# Editing a nanobody against a plasmid stabilization system protein

The target is a plasmid stabilization system protein from Pseudomonadota.

Target sequence: MRQIVWSQDALSEFNDIVAYIARDKLTAALKVADRIEEAISSLAAMPTGRRGRVAGTYEKVVSGLPYIIAYTLEPTPAGEEILAVLRIIHGARDWKEG

Starting nanobody, numbered sequentially along its chain: QVQLVESGGGLVQAGGSLRLSCAASRYTGSLFFIAWFRRAPGKEREFVAAIRGLDDRTYYADSVKGRFTISRDHAKNTVSLQMNSLRPEDTAVYYCAIALQTDVSSGSFRVLYWGQGTRVTVSA

Predicted complex (target, then binder):
Amino acid sequence: MRQIVWSQDALSEFNDIVAYIARDKLTAALKVADRIEEAISSLAAMPTGRRGRVAGTYEKVVSGLPYIIAYTLEPTPAGEEILAVLRIIHGARDWKEG
Amino acid sequence: QVQLVESGGGLVQAGGSLRLSCAASRYTGSLFFIAWFRRAPGKEREFVAAIRGLDDRTYYADSVKGRFTISRDHAKNTVSLQMNSLRPEDTAVYYCAIALQTDVSSGSFRVLYWGQGTRVTVSA
């Protein structure tokens, strides 16, 4: 399984998502966080996302939730890959598809 | 349901040791940290130590480095704070918390949920 590395942007976005939900219901926030973590872990094992809107990146929708993981696969000097989590985006935000 | 149950507080003489425990009934592969904070009388809560559920990554406040050790029992889903070489200034109510790291490179945390706290008194 690939090592997972988080960008600061992704960490901040994750925090905002989880903290927002937690103000209303802690258990829901923890469940959403677990679902995002599971999706990232799945990508680290088998990167099934589609090509992202930024060249050289990929995107994966978190099943059943309005969140998209934007990531890249980076080689290490040893020839192994890491999964770099670039963004965690809310699907209902004003952005343009395609 | 998520619950944090702290235990292990008490009275101890300076130079002594005490072990705090926090039982967390939740998924252990989490990106969350279980953290300890403390509040001395008349002061604000301050960070003490944190451990990440996924990989046991740890952070410590400078004031406790080398004296306190945070650890996780994966089988029992508990987090412990071993406190050695205790000083009177360690006297505080110690809170277990569910927290998120806010900076990828440092031990900065946002608390989502506070435990009820356990009192530690260190006598001179």

All structures and binding effects described here are computed predictions, not measurements.

## Trial 1: L100Y

What happens when L100Y puts tyrosine into the binder's CDR3? The variant is predicted to bind far worse than the starting design, which remains the reference. Binder L100 rests against N15 and V18 on a target helix, whereas the tyrosine variant has no reliable pose. A large ring may not fit the space that leucine fills.

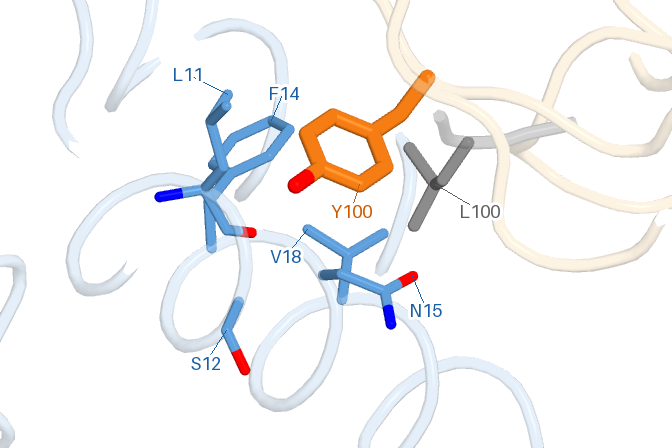
L100Y is shown near target L11, S12, F14, N15 and V18, with the old side chain gray, the new one orange and target residues blue. Throughout, dashed lines are the polar contacts of just the one model drawn; the text follows the consensus of the predictions, so the two can differ.

## Trial 2: V104I

How does V104I, also in CDR3, fare? The modelled interaction gets much weaker, and the edit is dropped. Binder V104 contacts target W6 and L11 and makes a backbone hydrogen bond to Q8. Isoleucine adds just one carbon, but the variant's placement is uncertain, leaving the cause unclear.

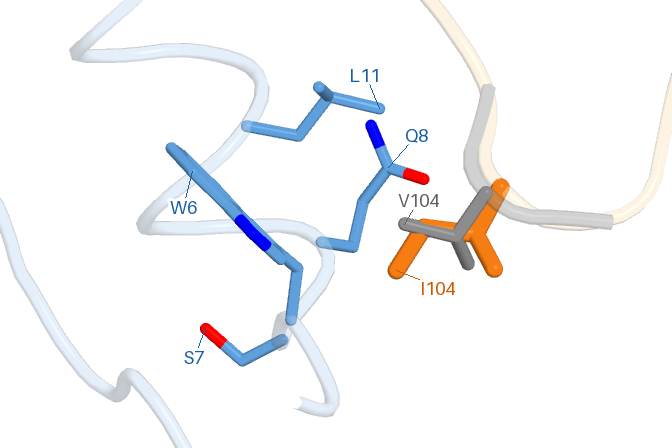
V104I is shown with target W6, S7, Q8 and L11.

## Trial 3: L54Y/L100I/R110V/L112W

What does L54Y/L100I/R110V/L112W do across CDR2 and CDR3? It is predicted to be strongly deleterious, so the reference stands. Binder L54 grazes target E37, binder L100 meets target N15 and V18, and binder R110 and L112 both lean on target A19. Reshaping all four leaves no dependable pose, and no single edit can be blamed.

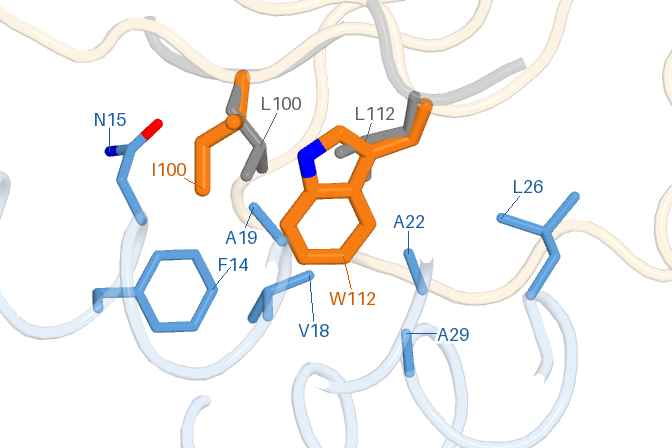
L112W and L100I are laid onto the reference pose near target N15, V18, A19, A22 and L26.

## Trial 4: R110N/Y113F

How does CDR3 respond to R110N/Y113F? The pair is predicted to be very damaging and is discarded. Binder R110 lies against target A19, and binder Y113 against target L26; the variant cannot be placed reliably. Losing arginine's reach and charge, or tyrosine's hydroxyl, could be responsible.

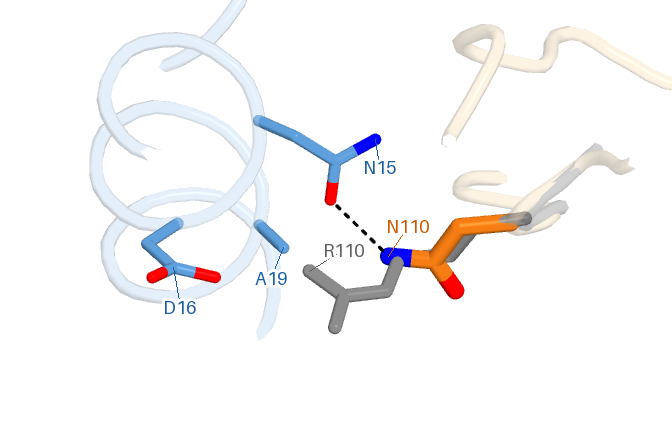
R110N is shown with target N15, D16 and A19.

## Trial 5: T28I/R57I/D103G/V104L

What follows from T28I/R57I/D103G/V104L, which spans all three CDRs? This design is predicted to bind much worse and is set aside. Binder T28 and R57 have no lasting contacts, while binder D103 and V104 sit by target Q8 and L11. Glycine might loosen that stretch or leucine crowd it, but there is no trustworthy pose to check.

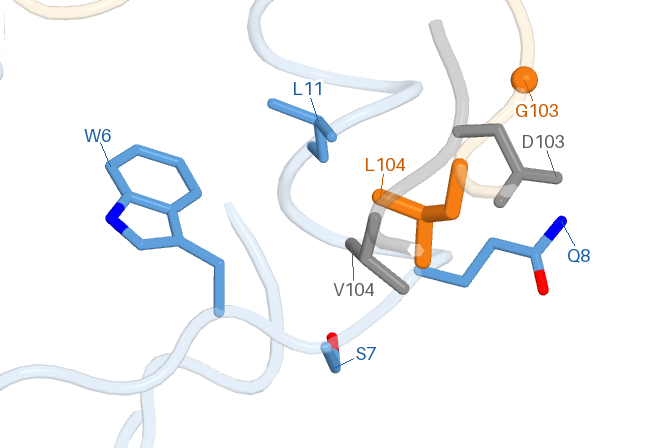
V104L and D103G are shown with target W6, S7, Q8 and L11.

## Trial 6: S30K

What is the effect of S30K in CDR1? The modelled interaction gets weaker, so serine stays. Binder S30 only brushes target D34. Lysine could in principle pair with that acidic side chain, but the variant settles into no clear pose. A nearby opposite charge does not guarantee a salt bridge.

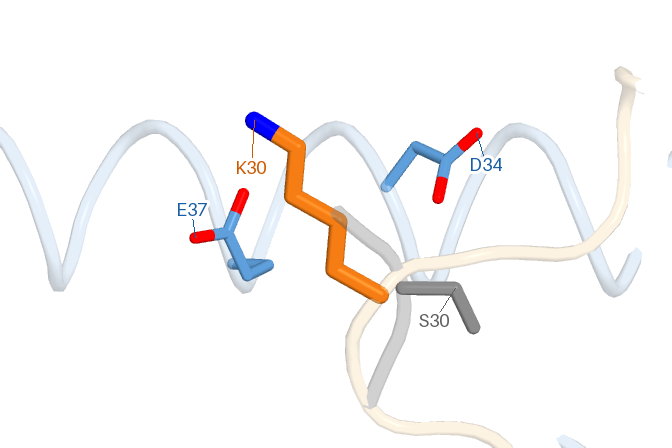
S30K is shown with target D34 and E37.

## Trial 7: R52S/D103R/V104P/G107A

How does R52S/D103R/V104P/G107A, in CDR2 and CDR3, compare with the reference? It is predicted to bind far worse, and none of it is kept. Binder R52 and G107 make no steady contacts, binder D103 skims target Q8 and L11, and binder V104 hydrogen-bonds to Q8 through its backbone. Proline lacks an amide hydrogen and restricts the backbone, so it could disturb that bond, though an uncertain pose and three other edits prevent a firm conclusion.

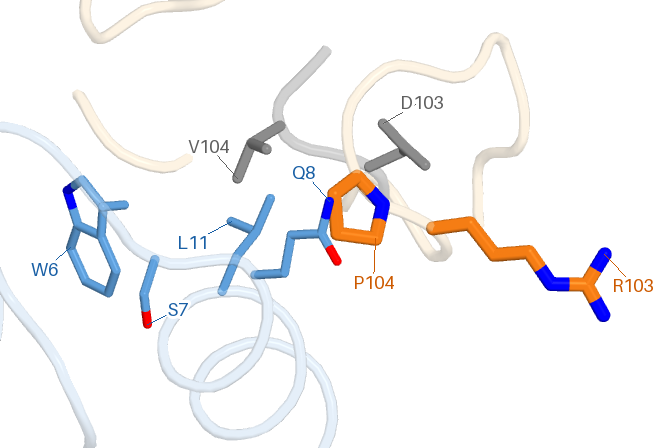
V104P and D103R are shown with target W6, S7, Q8 and L11.

## Trial 8: Q101L

What does Q101L do in CDR3? It is predicted to be highly deleterious, and glutamine remains. Binder Q101 makes a backbone hydrogen bond to target N15. Leucine has the same backbone atoms yet gives no reliable pose, which suggests that the glutamine side chain helps shape the loop.

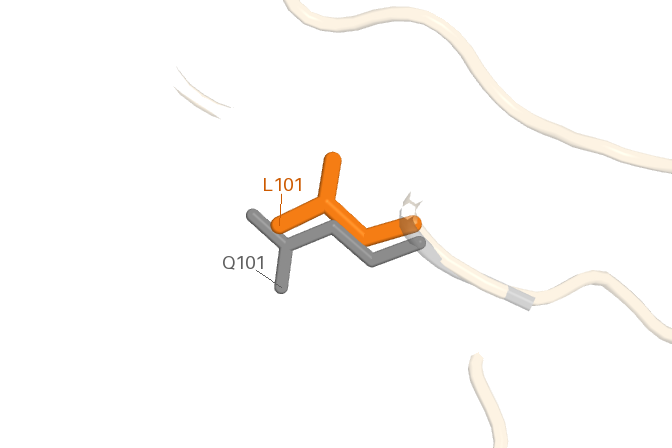
Q101L is laid onto the reference pose, with no target residue close enough to draw.

## Trial 9: L31N/S108D

How does L31N/S108D, in CDR1 and CDR3, turn out? The modelled interaction becomes far weaker, leaving the reference unchanged. Binder L31 nestles against target W6, F14 and E37, while binder S108 has no steady partner. The variant's pose is unresolved. Polar asparagine probably suits the aromatic patch poorly, although the added aspartate may also matter.

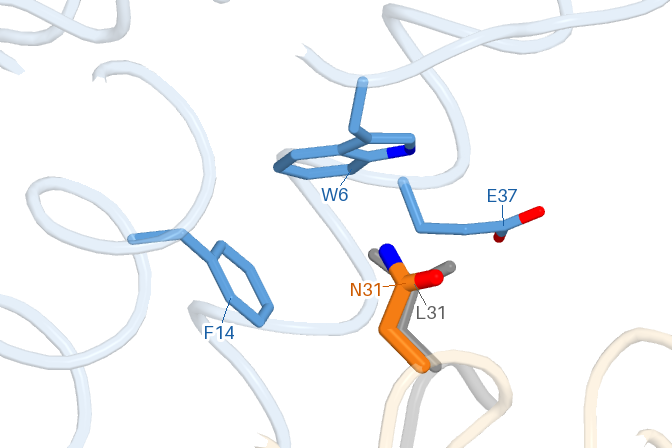
L31N is shown with target W6, F14 and E37.

## Trial 10: L54S/V104P

What comes of L54S/V104P, in CDR2 and CDR3? The pair is predicted to be severely damaging and is not adopted. Binder L54 hardly reaches target E37, whereas binder V104 engages target W6, Q8 and L11. As in trial 7, no dependable pose emerges. That casts suspicion on the shared proline, though neither trial isolates it.

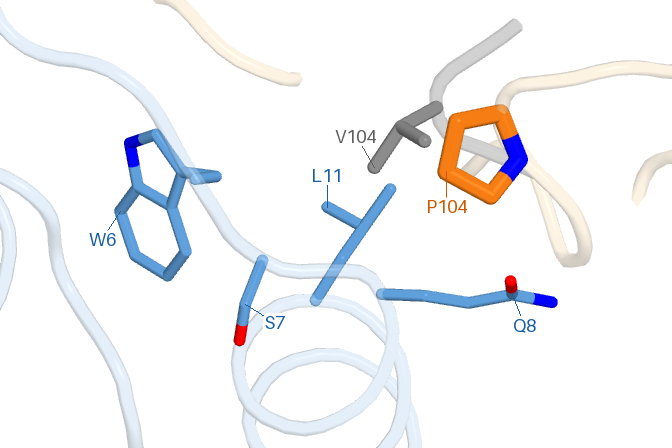
V104P is shown with target W6, S7, Q8 and L11.

## Trial 11: D103R

What happens when D103R alone reverses a charge in CDR3? The variant is predicted to bind better and becomes the reference. Like the aspartate before it, binder R103 only grazes target Q8 and L11, so the contacts do not explain the gain. This edit was also part of trial 7, showing how a combination can hide a useful change.

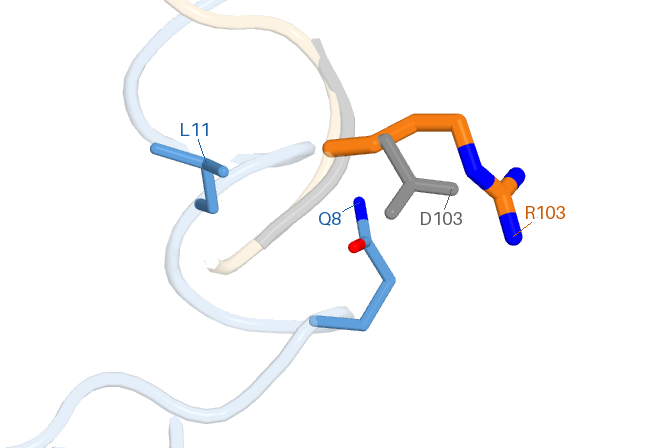
D103R is shown with target Q8 and L11.

## Trial 12: R52K

How does R52K in CDR2 affect the reference, which now carries R103? The edit is predicted to be deleterious, so arginine stays. Neither side chain holds a steady contact with the target. Binder L31 gains a backbone hydrogen bond to target E37, which does not account for the loss; an indirect effect on loop shape is possible.

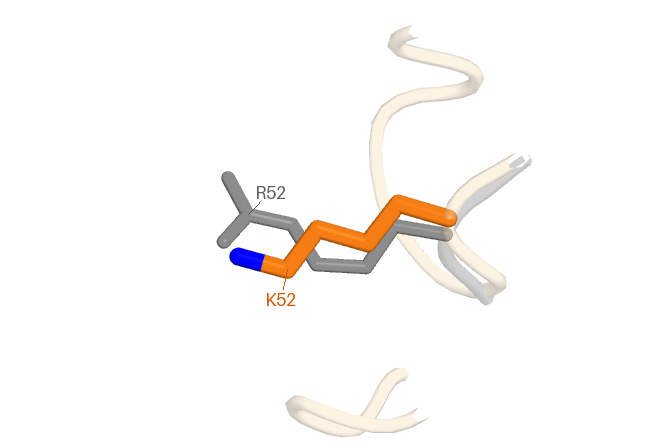
R52K is shown, with no target residue close enough to draw.

## Trial 13: G53N/G107S

What results when G53N/G107S replaces glycines in CDR2 and CDR3? The design is predicted to bind much worse and is dropped. Neither glycine consistently touches the target, yet the variant cannot be placed with confidence. One or both loops may rely on a backbone shape that glycine adopts easily.

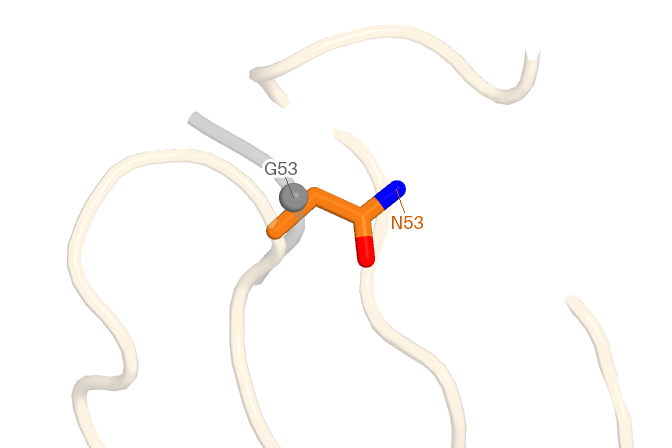
G53N is shown, with no target residue near enough to include.

## Trial 14: T28L/V104I

How does T28L/V104I, in CDR1 and CDR3, fare? The modelled interaction gets far weaker, and the reference holds. Binder L28 just reaches target L30, where threonine had no steady contact. In the current reference, binder V104 rests on target Q8 and L11; isoleucine adds W6 and S7 and keeps the backbone bond to Q8. Touching more of the target does not ensure a better prediction.

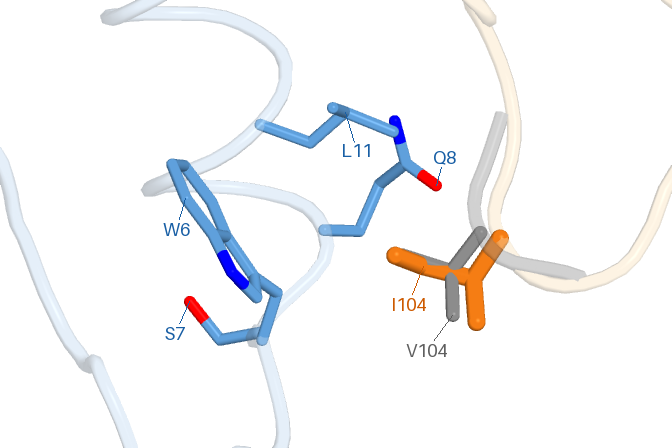
V104I is shown with target W6, S7, Q8 and L11.

## Trial 15: V104I

What does V104I do alone, now that binder R103 is its neighbor? It is again predicted to be very damaging, and valine stays. The backbone bond to target Q8 persists, while packing shifts from target Q8 and L11 to S7 and Q8. Losing L11 is unlikely to be the whole explanation, since trial 14 retains that contact.

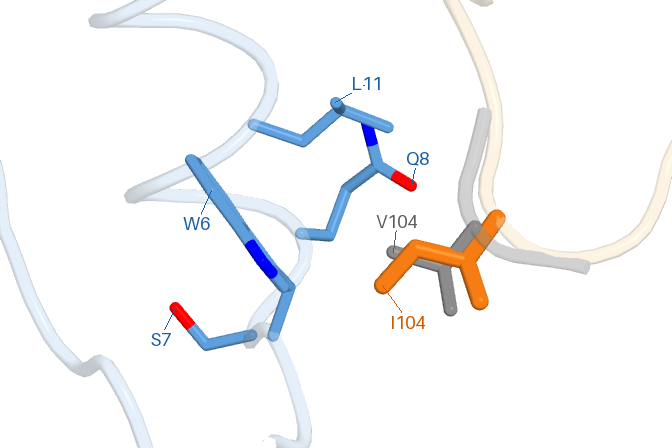
V104I is shown beside target W6, S7, Q8 and L11.

## Trial 16: T28L/L54S/R57S/V104I

What is the outcome of T28L/L54S/R57S/V104I, across all three CDRs? The set is predicted to be advantageous, and all four edits enter the reference. Binder L28 now packs against target L30, a natural hydrophobic pairing, and binder I104 sits as in trial 15. The unedited binder S30 gains backbone and side-chain hydrogen bonds to target E37.

Neither new serine has a steady target contact, and binder L54's faint touch on target E37 is gone. Yet L54S/R57S is all that separates this design from trial 14, so one or both serines make the difference in this setting. Smaller CDR2 side chains may let CDR1 settle against the target helix.

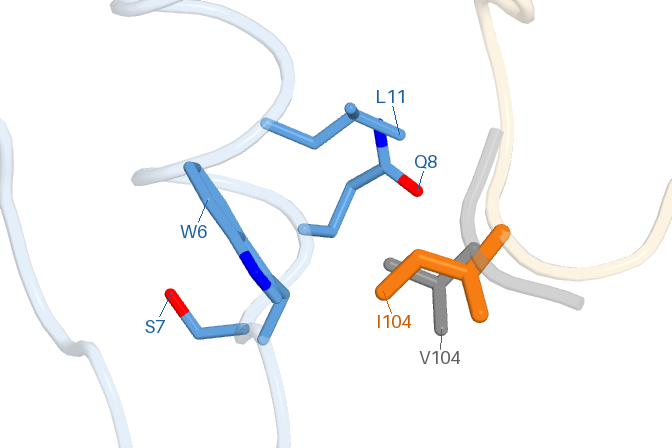
V104I is shown with target W6, S7, Q8 and L11.

## Trial 17: S30D/L100F

How does the updated reference respond to S30D/L100F, in CDR1 and CDR3? The variant is predicted to bind far worse and is rejected. Binder S30 hydrogen-bonds to target E37, and binder L100 fits against target N15 and V18; the edits leave no reliable pose. Aspartate may repel the glutamate, and phenylalanine may be too bulky, echoing trial 1, but the effects cannot be separated.

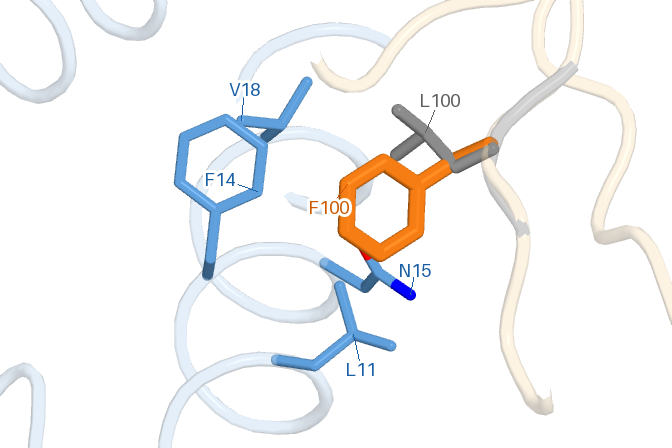
L100F is laid onto the reference pose near target L11, F14, N15 and V18.

## Trial 18: L31I

What changes when L31I moves a side-chain branch in CDR1? The modelled interaction weakens, so leucine is retained. Binder I31 still meets target W6 and F14 but loses leucine's contact with E37. A new hydrogen bond from binder R110 to the backbone of target N15 apparently does not compensate. Shape seems to matter here as well as hydrophobicity.

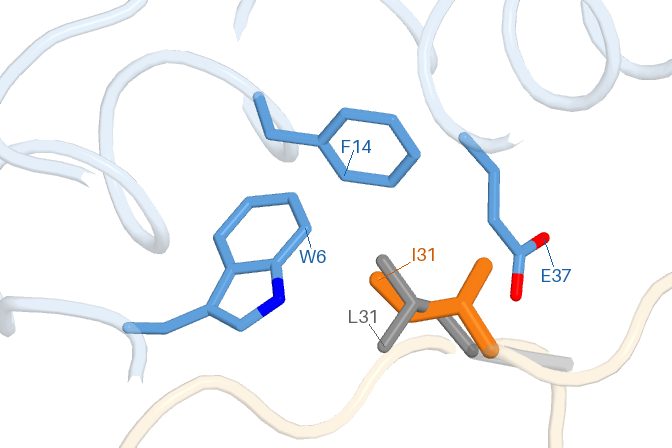
L31I is shown with target W6, F14 and E37.

## Trial 19: G53N/S105G

What happens when G53N/S105G removes a glycine from CDR2 and adds one to CDR3? The pair is predicted to be beneficial and is carried forward. Neither position steadily contacts the target before or after, so their contacts offer no explanation. Glycine might ease the backbone beside binder I104. G53N also appears in trial 13 with the opposite outcome, and its own effect remains unknown.

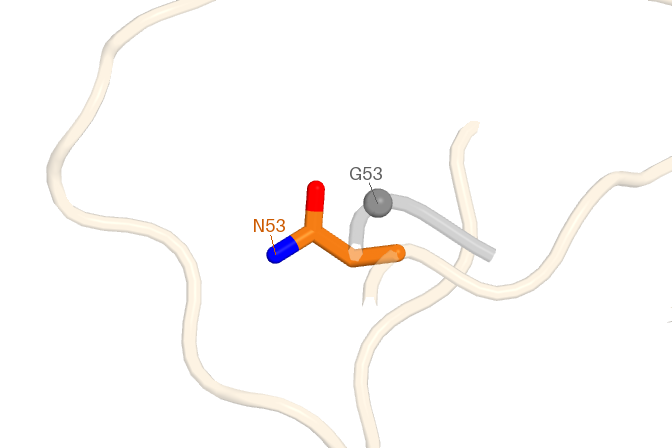
G53N is shown, with no target residue close enough to draw.

## The resulting design: T28L/G53N/L54S/R57S/D103R/V104I/S105G

The best design combines the edits of trials 11, 16 and 19. It is predicted to bind far better than the starting nanobody, and its interface is modelled with confidence.

Final sequence: QVQLVESGGGLVQAGGSLRLSCAASRYLGSLFFIAWFRRAPGKEREFVAAIRNSDDSTYYADSVKGRFTISRDHAKNTVSLQMNSLRPEDTAVYYCAIALQTRIGSGSFRVLYWGQGTRVTVSA

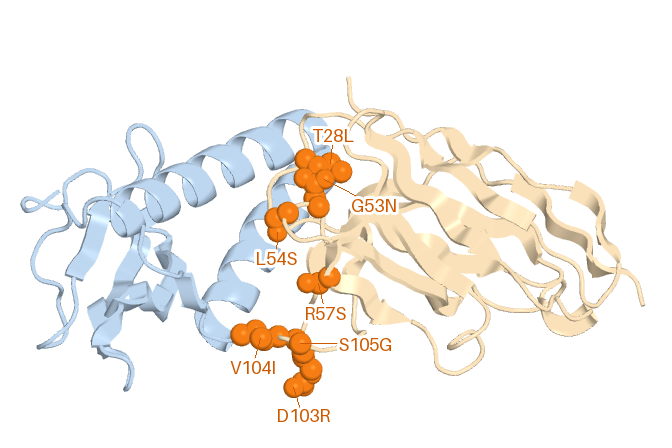
The whole final complex is shown with the target pale blue, the binder pale orange and side chains that differ from the start as orange spheres.

## What this target wants from a binder

The predictions favor closely fitting hydrophobic side chains on a largely helical surface. In CDR1, binder L31 covers target W6, F14 and E37, binder F32 covers target V18, L30 and A33, and binder L28 adds to the packing on target L30. The binder's small, polar S30 supplies hydrogen bonds to target E37.

In CDR3, the favored design keeps leucine at 100 against target N15 and V18, and leucine at 112 against target A19. Binder Y113 and framework V2 share target L26. The long, positive binder R110 lies on target A19, hydrogen-bonds to the backbone of N15 and forms a salt bridge with D16. Binder Q101 reaches target N15 through a backbone hydrogen bond, as binder T102 and I104 do with target Q8, so loop shape probably matters greatly. At the margins, the predictions prefer arginine to aspartate at binder position 103, and accept isoleucine at 104 only in designs that also carry serines at 54 and 57.

Among single binder edits, the predictions argue against tyrosine at 100, leucine at 101, isoleucine at 31, and lysine at 30 or 52. Proline at 104, phenylalanine at 100, aspartate at 30 and asparagine at 31 also look risky, though that evidence comes only from combined edits.